Side-chain changes in a nanobody designed against a RepL domain-containing protein

The target is the plasmid replication protein RepL domain-containing protein of Clostridium perfringens.

Target sequence: MDKNIKLSREELHVINRNIKSVQMKFRAISVFEFIKCEIIKNNGILKMTIKDINDLYKDKYYKFSYSVMRRIIDELIKLNLIKVIICENKRAFCLGKYN

Starting nanobody, numbered sequentially along the chain: QVQLVESGGGLVQAGGSLRLSCAASGRNISTFIMGWYRQAPGKQRELVAAIIFDIVTKYGDFVKGRFTISRGNAKNTVYLQMNSLSVEDTAVYYCAAAEDFSVWRIFKGPEAYDYWGQGTQVTVSS

Predicted structure:
Amino acid sequence: MDKNIKLSREELHVINRNIKSVQMKFRAISVFEFIKCEIIKNNGILKMTIKDINDLYKDKYYKFSYSVMRRIIDELIKLNLIKVIICENKRAFCLGKYN
Amino acid sequence: QVQLVESGGGLVQAGGSLRLSCAASGRNISTFIMGWYRQAPGKQRELVAAIIFDIVTKYGDFVKGRFTISRGNAKNTVYLQMNSLSVEDTAVYYCAAAEDFSVWRIFKGPEAYDYWGQGTQVTVSS
């Protein structure tokens, strides 16, 4: 039987300890789950801009403004849950050190 | 297949406390999102509390720090400690479980949960 909690206990602890705003905490968990899933689907490297991520996220889950999504992603980067890399002269995302 | 059975409901005076239990059987629920919902007559079913693992909890706004969701040591039982009860807390309380994880399910409301108990009545007298 497949269990689909895609965040590890450690990743949840990192978010829970470091993001105190209840709203931002749950936004971070939800968006990180989505991005992690997309990174894994794409063999570890997600070649999307923040706008592309937001467009895909809002089609599937919830409509955030670009600025809100950018703030959420900046928090995930700050916490080392995701990293920005350069792939083929363009921004891409990969999983951080908690994986 | 998961069966959820609530217990611990009953009649209590305002200001009092109750501890609800939800026992799961059929499968291990330690990795499920677990929640308590309540429904008063004429109202829609509303979130009381949800828990992911034993780490992240979310409460309905009306809880105001009075209730606590937790898991048992074996993680196949979920509890709701309810303190400082008032007449407005009178409702049927339901245990719910979601197997196919997405944290977003907590935001989607009761339709996002896969399994439900039959409910336990909590009645708060003034």

Every structure and binding outcome described here is predicted by computation, and none has been measured.

1. The first mutant carries V103A in CDR3, where the valine rests against target I29 and makes a backbone hydrogen bond to target E33. Predicted binding is essentially unchanged, and the starting design remains the incumbent. Alanine lacks the hydrogen bond but contacts target I29 and S30, which suggests that valine's extra methyl groups are dispensable.

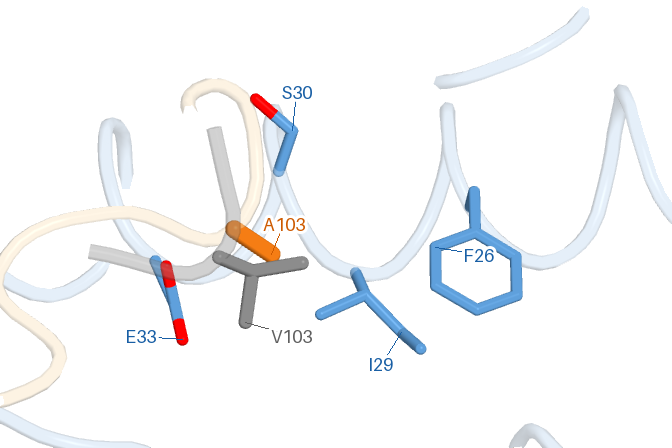
V103A beside target F26, I29, S30 and E33, with the old side chain gray, the new one orange and target residues blue. These views use one predicted model apiece and draw its polar contacts as dashes; only those that persist from model to model count as bonds in the text.

2. This mutant combines R27S in CDR1 with F53L and D54T in CDR2. Binder R27 has no steady partner, F53 lies against target R9 and L12, and D54 forms a salt bridge with that arginine. Predicted affinity is much lower, and the changes are discarded. The nanobody cannot be placed reliably on the target. Removing the charge pair is a plausible cause, although no single change is isolated.

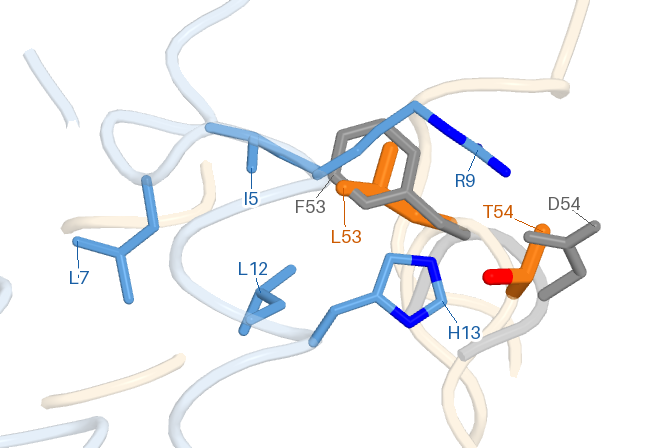
F53L and D54T laid onto the earlier design's pose, near target R9, L12 and H13.

3. F53E and K58Y in CDR2 are made together with V103A. Beforehand, F53 contacts target R9 and L12, K58 meets target F26, and V103 engages target I29 and E33. The modelled interaction gets stronger, and this mutant becomes the incumbent. E53 stays against target L12, Y58 spans target V22 and F26, and A103 only grazes the surface, while binder I52 gains target F26 and I29. An acid near target R9 and a ring over a hydrophobic patch could each help, but their contributions cannot be separated here.

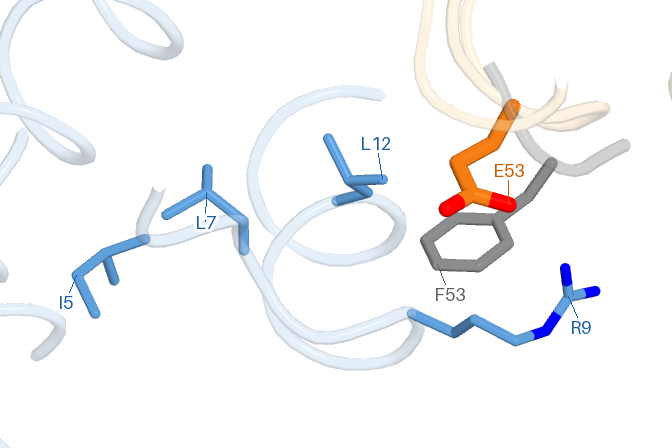
F53E with target I5, L7, R9 and L12.

4. The changes are V56L in CDR2, and F101S and A103V in CDR3. In the incumbent, V56 sits among target N16, K25, F26 and I29, F101 contacts target N4 and Y61, and A103 brushes target F26 and S30. Predicted binding is greatly reduced, so the incumbent stays. No dependable bound structure emerges. Since valine and alanine are interchangeable at 103 in the starting design, suspicion falls mainly on the other two changes.

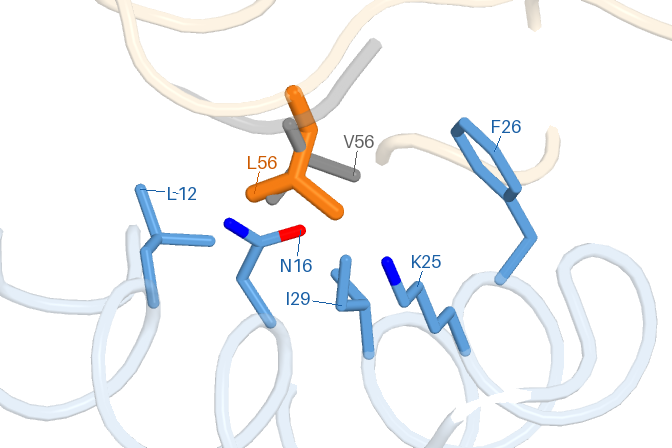
V56L among target L12, N16, K25, F26 and I29.

5. E53I replaces the CDR2 glutamate lying against target L12 with a branched hydrocarbon. The change is predicted to impair binding and is not kept. Isoleucine still meets target L12, but binder S102 loses target Y61 and binder W104 loses target Q23. With the local contact preserved, the likely cost is the loss of negative charge near target R9.

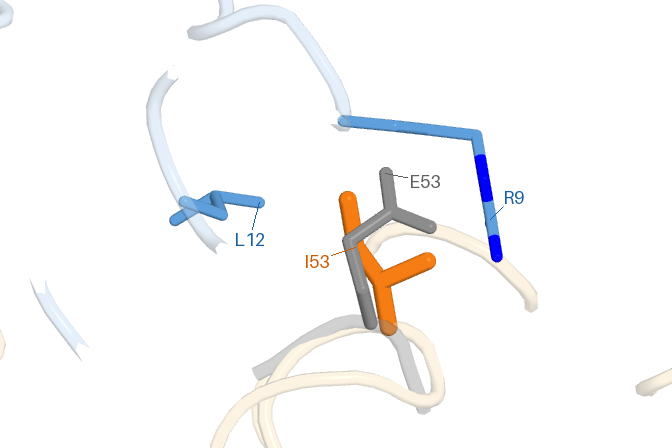
E53I next to target R9 and L12.

6. V56I adds one carbon to the valine that contacts target N16, K25, F26 and I29. Predicted affinity is about the same, and valine is retained. Isoleucine keeps these partners except K25, while binder F101 picks up target K6. The site appears to tolerate a slightly larger beta-branched residue without rewarding it.

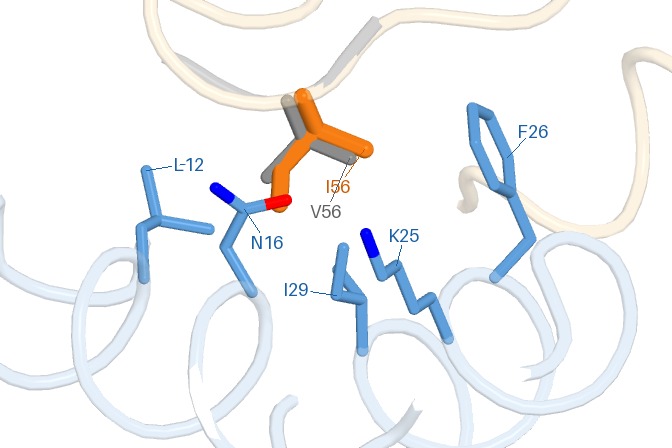
V56I surrounded by target L12, N16, K25, F26 and I29.

7. D54Q puts a longer, neutral amide in place of the aspartate paired with target R9. The modelled interaction gets much weaker, and the mutant is set aside. Its position on the target is uncertain, so new contacts cannot be assigned. As the change is made alone, it marks D54 as important, most likely because glutamine cannot form the salt bridge.

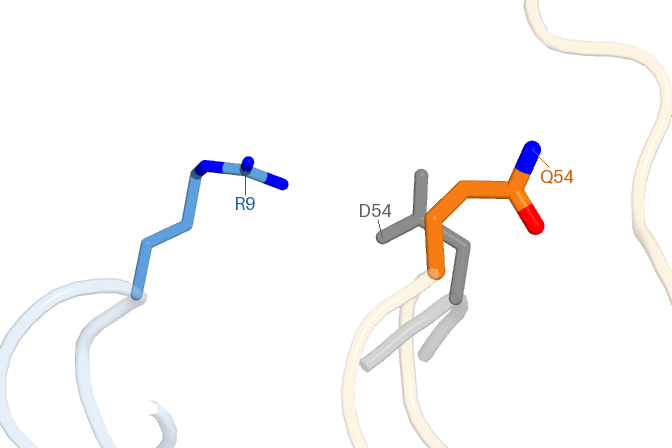
D54Q and target R9.

8. This mutant joins V56P with the CDR3 changes E99R and F101I. V56 occupies the site around target N16 and I29, E99 lightly touches target K6, and F101 meets target N4 and Y61. Predicted affinity is far lower, and none of the changes is adopted. No reliable complex is available to explain this. Proline may distort CDR2, and arginine may be repelled by target K3 and K6, but neither possibility is tested separately.

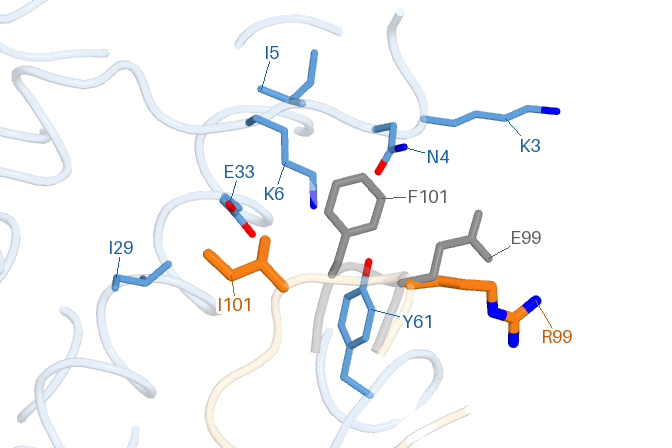
F101I and E99R laid onto the earlier design's pose, near target K3, N4, K6, E33 and Y61.

9. E53W exchanges the glutamate beside target L12 for a large aromatic residue. Predicted binding is reduced, leaving the incumbent in place. Tryptophan lies against both R9 and L12 of the target, so added contact alone is not enough. Together with E53I, this suggests that charge serves the position better than hydrophobic bulk.

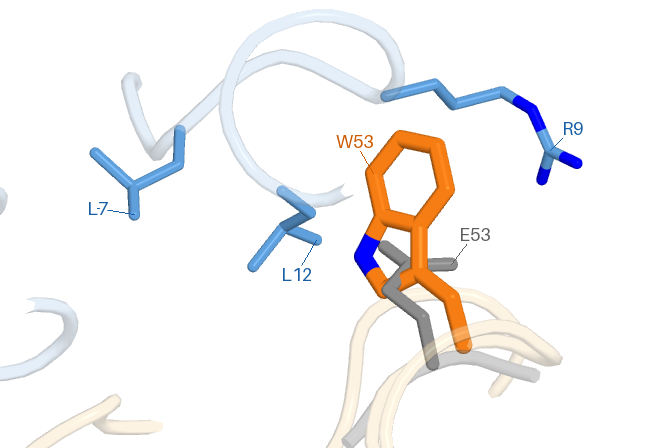
E53W with target L7, R9 and L12.

10. W104Y alters the CDR3 tryptophan that contacts target Q23, R27, Y62 and F64. Predicted affinity is higher, and the mutant takes over as the incumbent. Tyrosine gives up Q23 but keeps the other partners, and binder I55 gains a backbone hydrogen bond to target N16. The smaller ring may fit this partly aromatic site better, allowing CDR2 to settle as well.

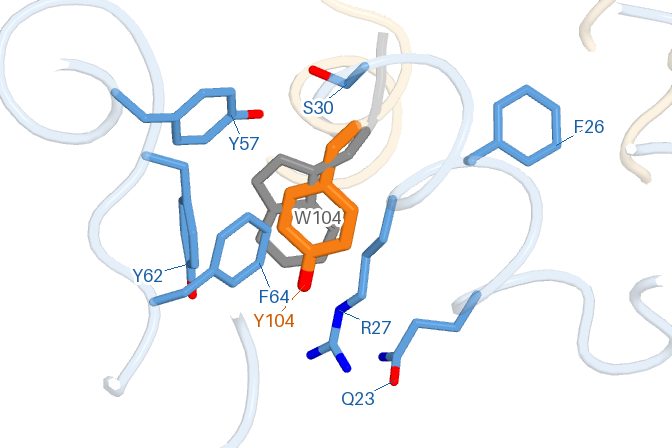
W104Y among target Q23, R27, Y57, Y62 and F64.

11. V56I is now combined with A103Q and R105I in CDR3. V56 contacts target L12, N16, K25, F26 and I29, A103 shares the latter two, and R105 lies along target Y61. The set is predicted to impair binding and is dropped. I56 loses target K25, Q103 only skims target Y61, and I105 has no steady partner. Given the earlier neutrality of V56I, the lost CDR3 contacts are the likelier explanation.

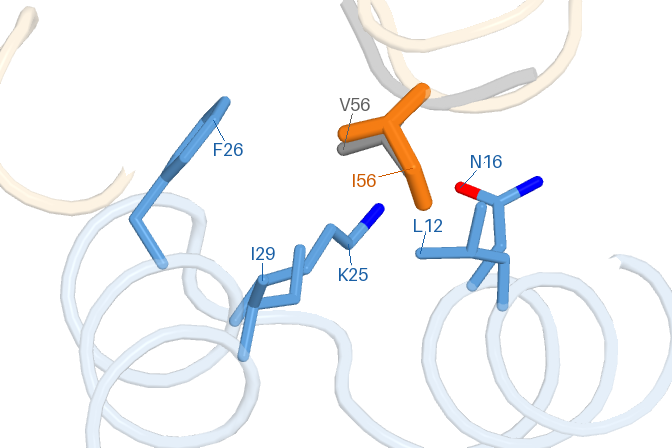
V56I with target L12, N16, K25, F26 and I29.

12. I33L changes a CDR1 residue that has no consistent contact with the target. The modelled interaction is about as strong as before, and the incumbent stands. Leucine just reaches target F26, binder T31 gains target K6, and the hydrogen bond from binder I55 to target N16 disappears. These small shifts may offset one another.

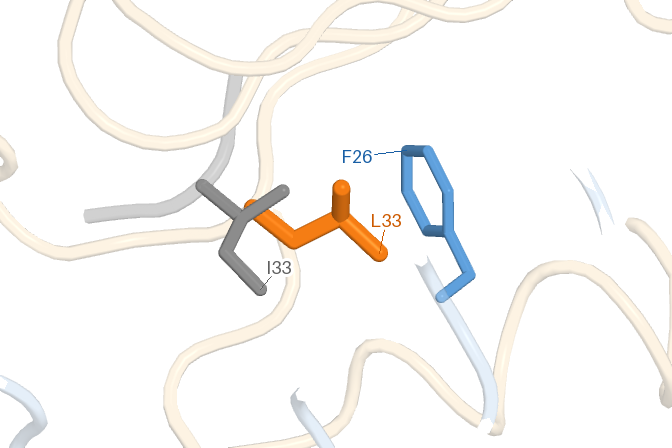
I33L near target F26.

13. T57M lengthens a CDR2 residue that only brushes target F26. Predicted binding is effectively unchanged, so threonine stays. Methionine finds no lasting partner, suggesting that this side chain contributes little despite lying between two interface residues.

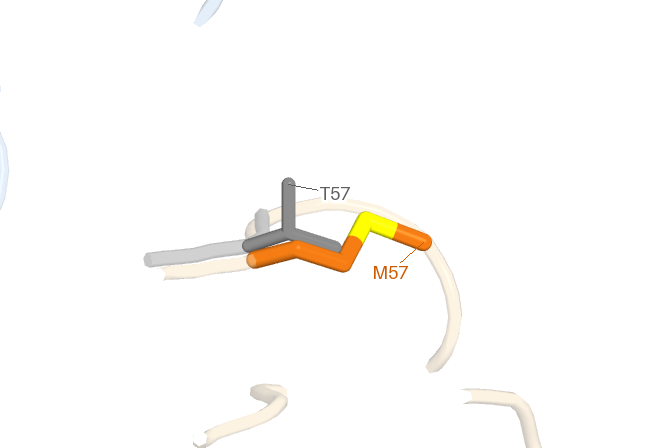
T57M, with no target residue close enough to be drawn.

14. V56W, A103W and Y104F are introduced together. V56 and A103 both lie against target F26 and I29, while Y104 contacts target R27, Y62 and F64. The combination is predicted to impair binding severely and is rejected. No trustworthy binding arrangement is found. Two tryptophans replacing small residues probably crowd the same patch, and the effect of removing the tyrosine hydroxyl remains unknown.

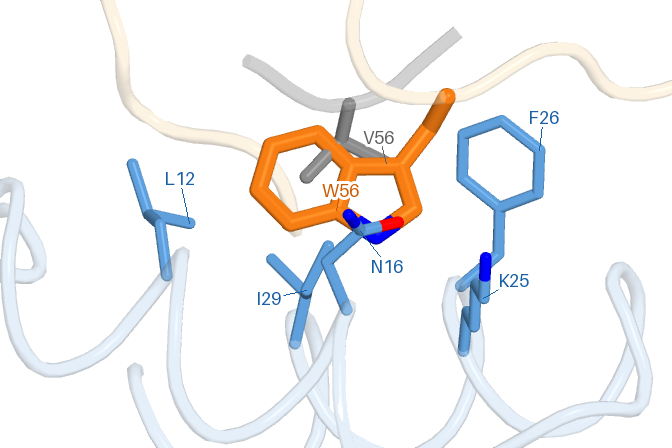
V56W beside target L12, N16, K25, F26 and I29.

15. This mutant carries V56L, F101S and F107L. V56 contacts target L12, N16, K25, F26 and I29, while in CDR3 F101 meets target E33 and F107 meets target F26. The modelled interaction gets far weaker, and the incumbent is retained. Both leucines keep the old partners, and S101 contacts target K6 and E33 and hydrogen-bonds to the backbone of target I5. Binder I55 loses its hydrogen bond to target N16, but the contacts do not readily explain so large a decline.

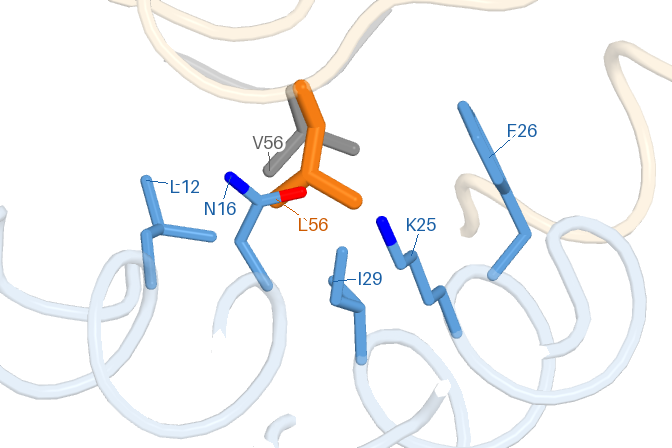
V56L with target L12, N16, K25, F26 and I29.

16. E53V is accompanied by F101N and K108I in CDR3. In the incumbent, E53 forms a salt bridge with target R9 and touches target L12, F101 meets target E33, and K108 rests on target Y62. Predicted affinity is lower, so these changes are not carried forward. N101 touches target K6 and hydrogen-bonds to target E33, but V53 has no salt bridge, and neither I108 nor Y104 holds target Y62. These losses may outweigh the new bond.

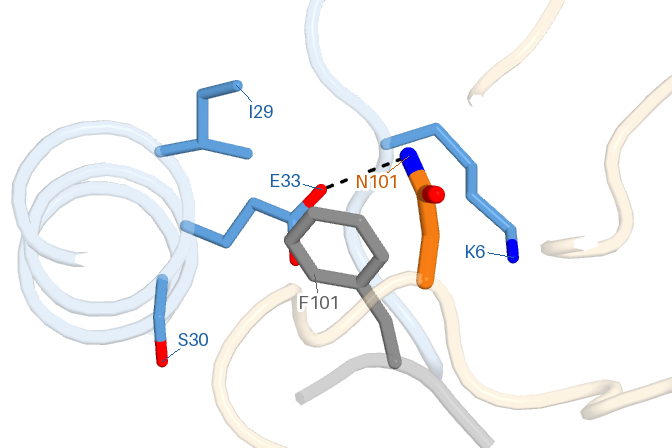
F101N near target K6, I29, S30 and E33.

17. F101L replaces the CDR3 ring lying against target E33 with a smaller aliphatic side chain. Predicted binding is greatly improved, making this mutant the incumbent. L101 contacts target I29 and E33 and makes backbone hydrogen bonds to target S30 and E33. Binder T31 gains target K6, and binder D100 hydrogen-bonds to target Y61, although it also approaches the like-charged E33. Leucine probably lets CDR3 seat more closely against the target helix, outweighing contacts that CDR2 loses with target K25 and F26.

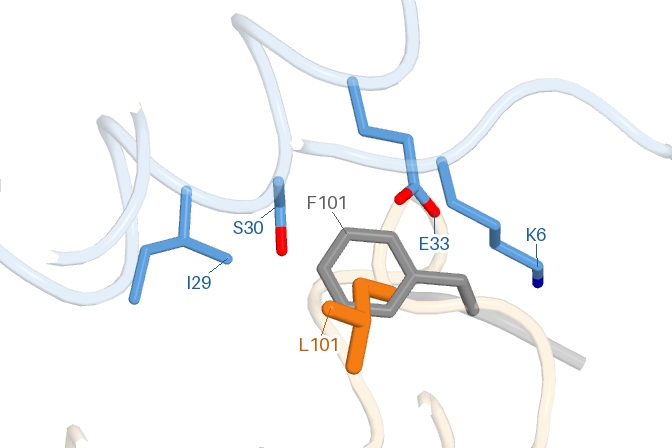
F101L near target K6, I29, S30 and E33.

18. Y104W restores tryptophan where the tyrosine now contacts target F26, R27, S30, Y62 and F64 and makes a backbone hydrogen bond to target Y57. Predicted affinity is much lower, and tyrosine is kept. Tryptophan retains only target S30 and Y62, while binder T31 loses target K6 and binder D100 loses its bond to target Y61. In agreement with mutant 10, the larger ring seems to fit poorly, here perhaps displacing the loop.

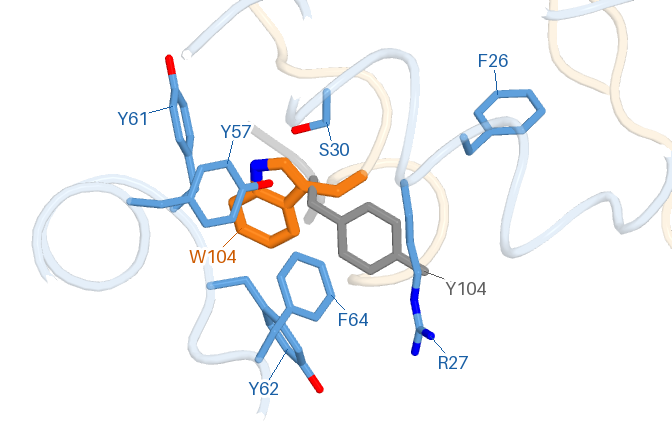
Y104W among target F26, R27, S30, Y57, Y62 and F64.

The best design overall is mutant 17, which differs from the start by F53E, K58Y, F101L, V103A and W104Y. Its predicted affinity is much higher than that of the starting nanobody, and its interface is modelled with confidence.

Final sequence: QVQLVESGGGLVQAGGSLRLSCAASGRNISTFIMGWYRQAPGKQRELVAAIIEDIVTYYGDFVKGRFTISRGNAKNTVYLQMNSLSVEDTAVYYCAAAEDLSAYRIFKGPEAYDYWGQGTQVTVSS

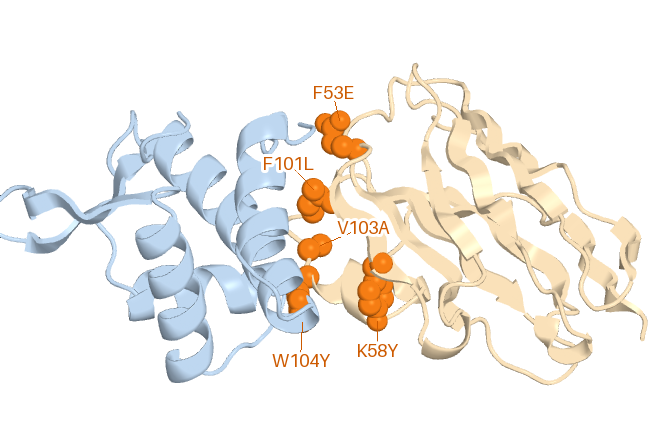
The whole final complex, with the target pale blue, the binder pale orange and side chains that differ from the start as orange spheres.

Against this target, the predictions favor an interface carried by CDR2 and CDR3. In CDR2 they favor acids at 53 and 54, both of which pair with target R9 in the final model. Beside them, the nonpolar binder residues I52, I55 and V56 cover the helical surface around target L12, H13, N16 and I29, with valine or isoleucine acceptable at 56. Binder Y58 and F107 lay aromatic rings against target F26, although neither position is tested alone.

In CDR3, the clearest predicted preferences are leucine at 101, against target I29 and E33, and tyrosine at 104, among target F26, R27, Y62 and F64. These side chains appear to position the loop for backbone hydrogen bonds to target S30, E33 and Y57. At both sites the smaller residue outperforms the original, and alanine is sufficient at 103.

The predictions disfavor hydrophobic replacements at 53, loss of the aspartate at 54 and tryptophan at 104. Less certainly, because the evidence comes from combined changes, they argue against leucine, proline or tryptophan at 56, small polar residues at 101 and large residues at 103. The changes tried at the peripheral positions 33 and 57 offer no predicted benefit.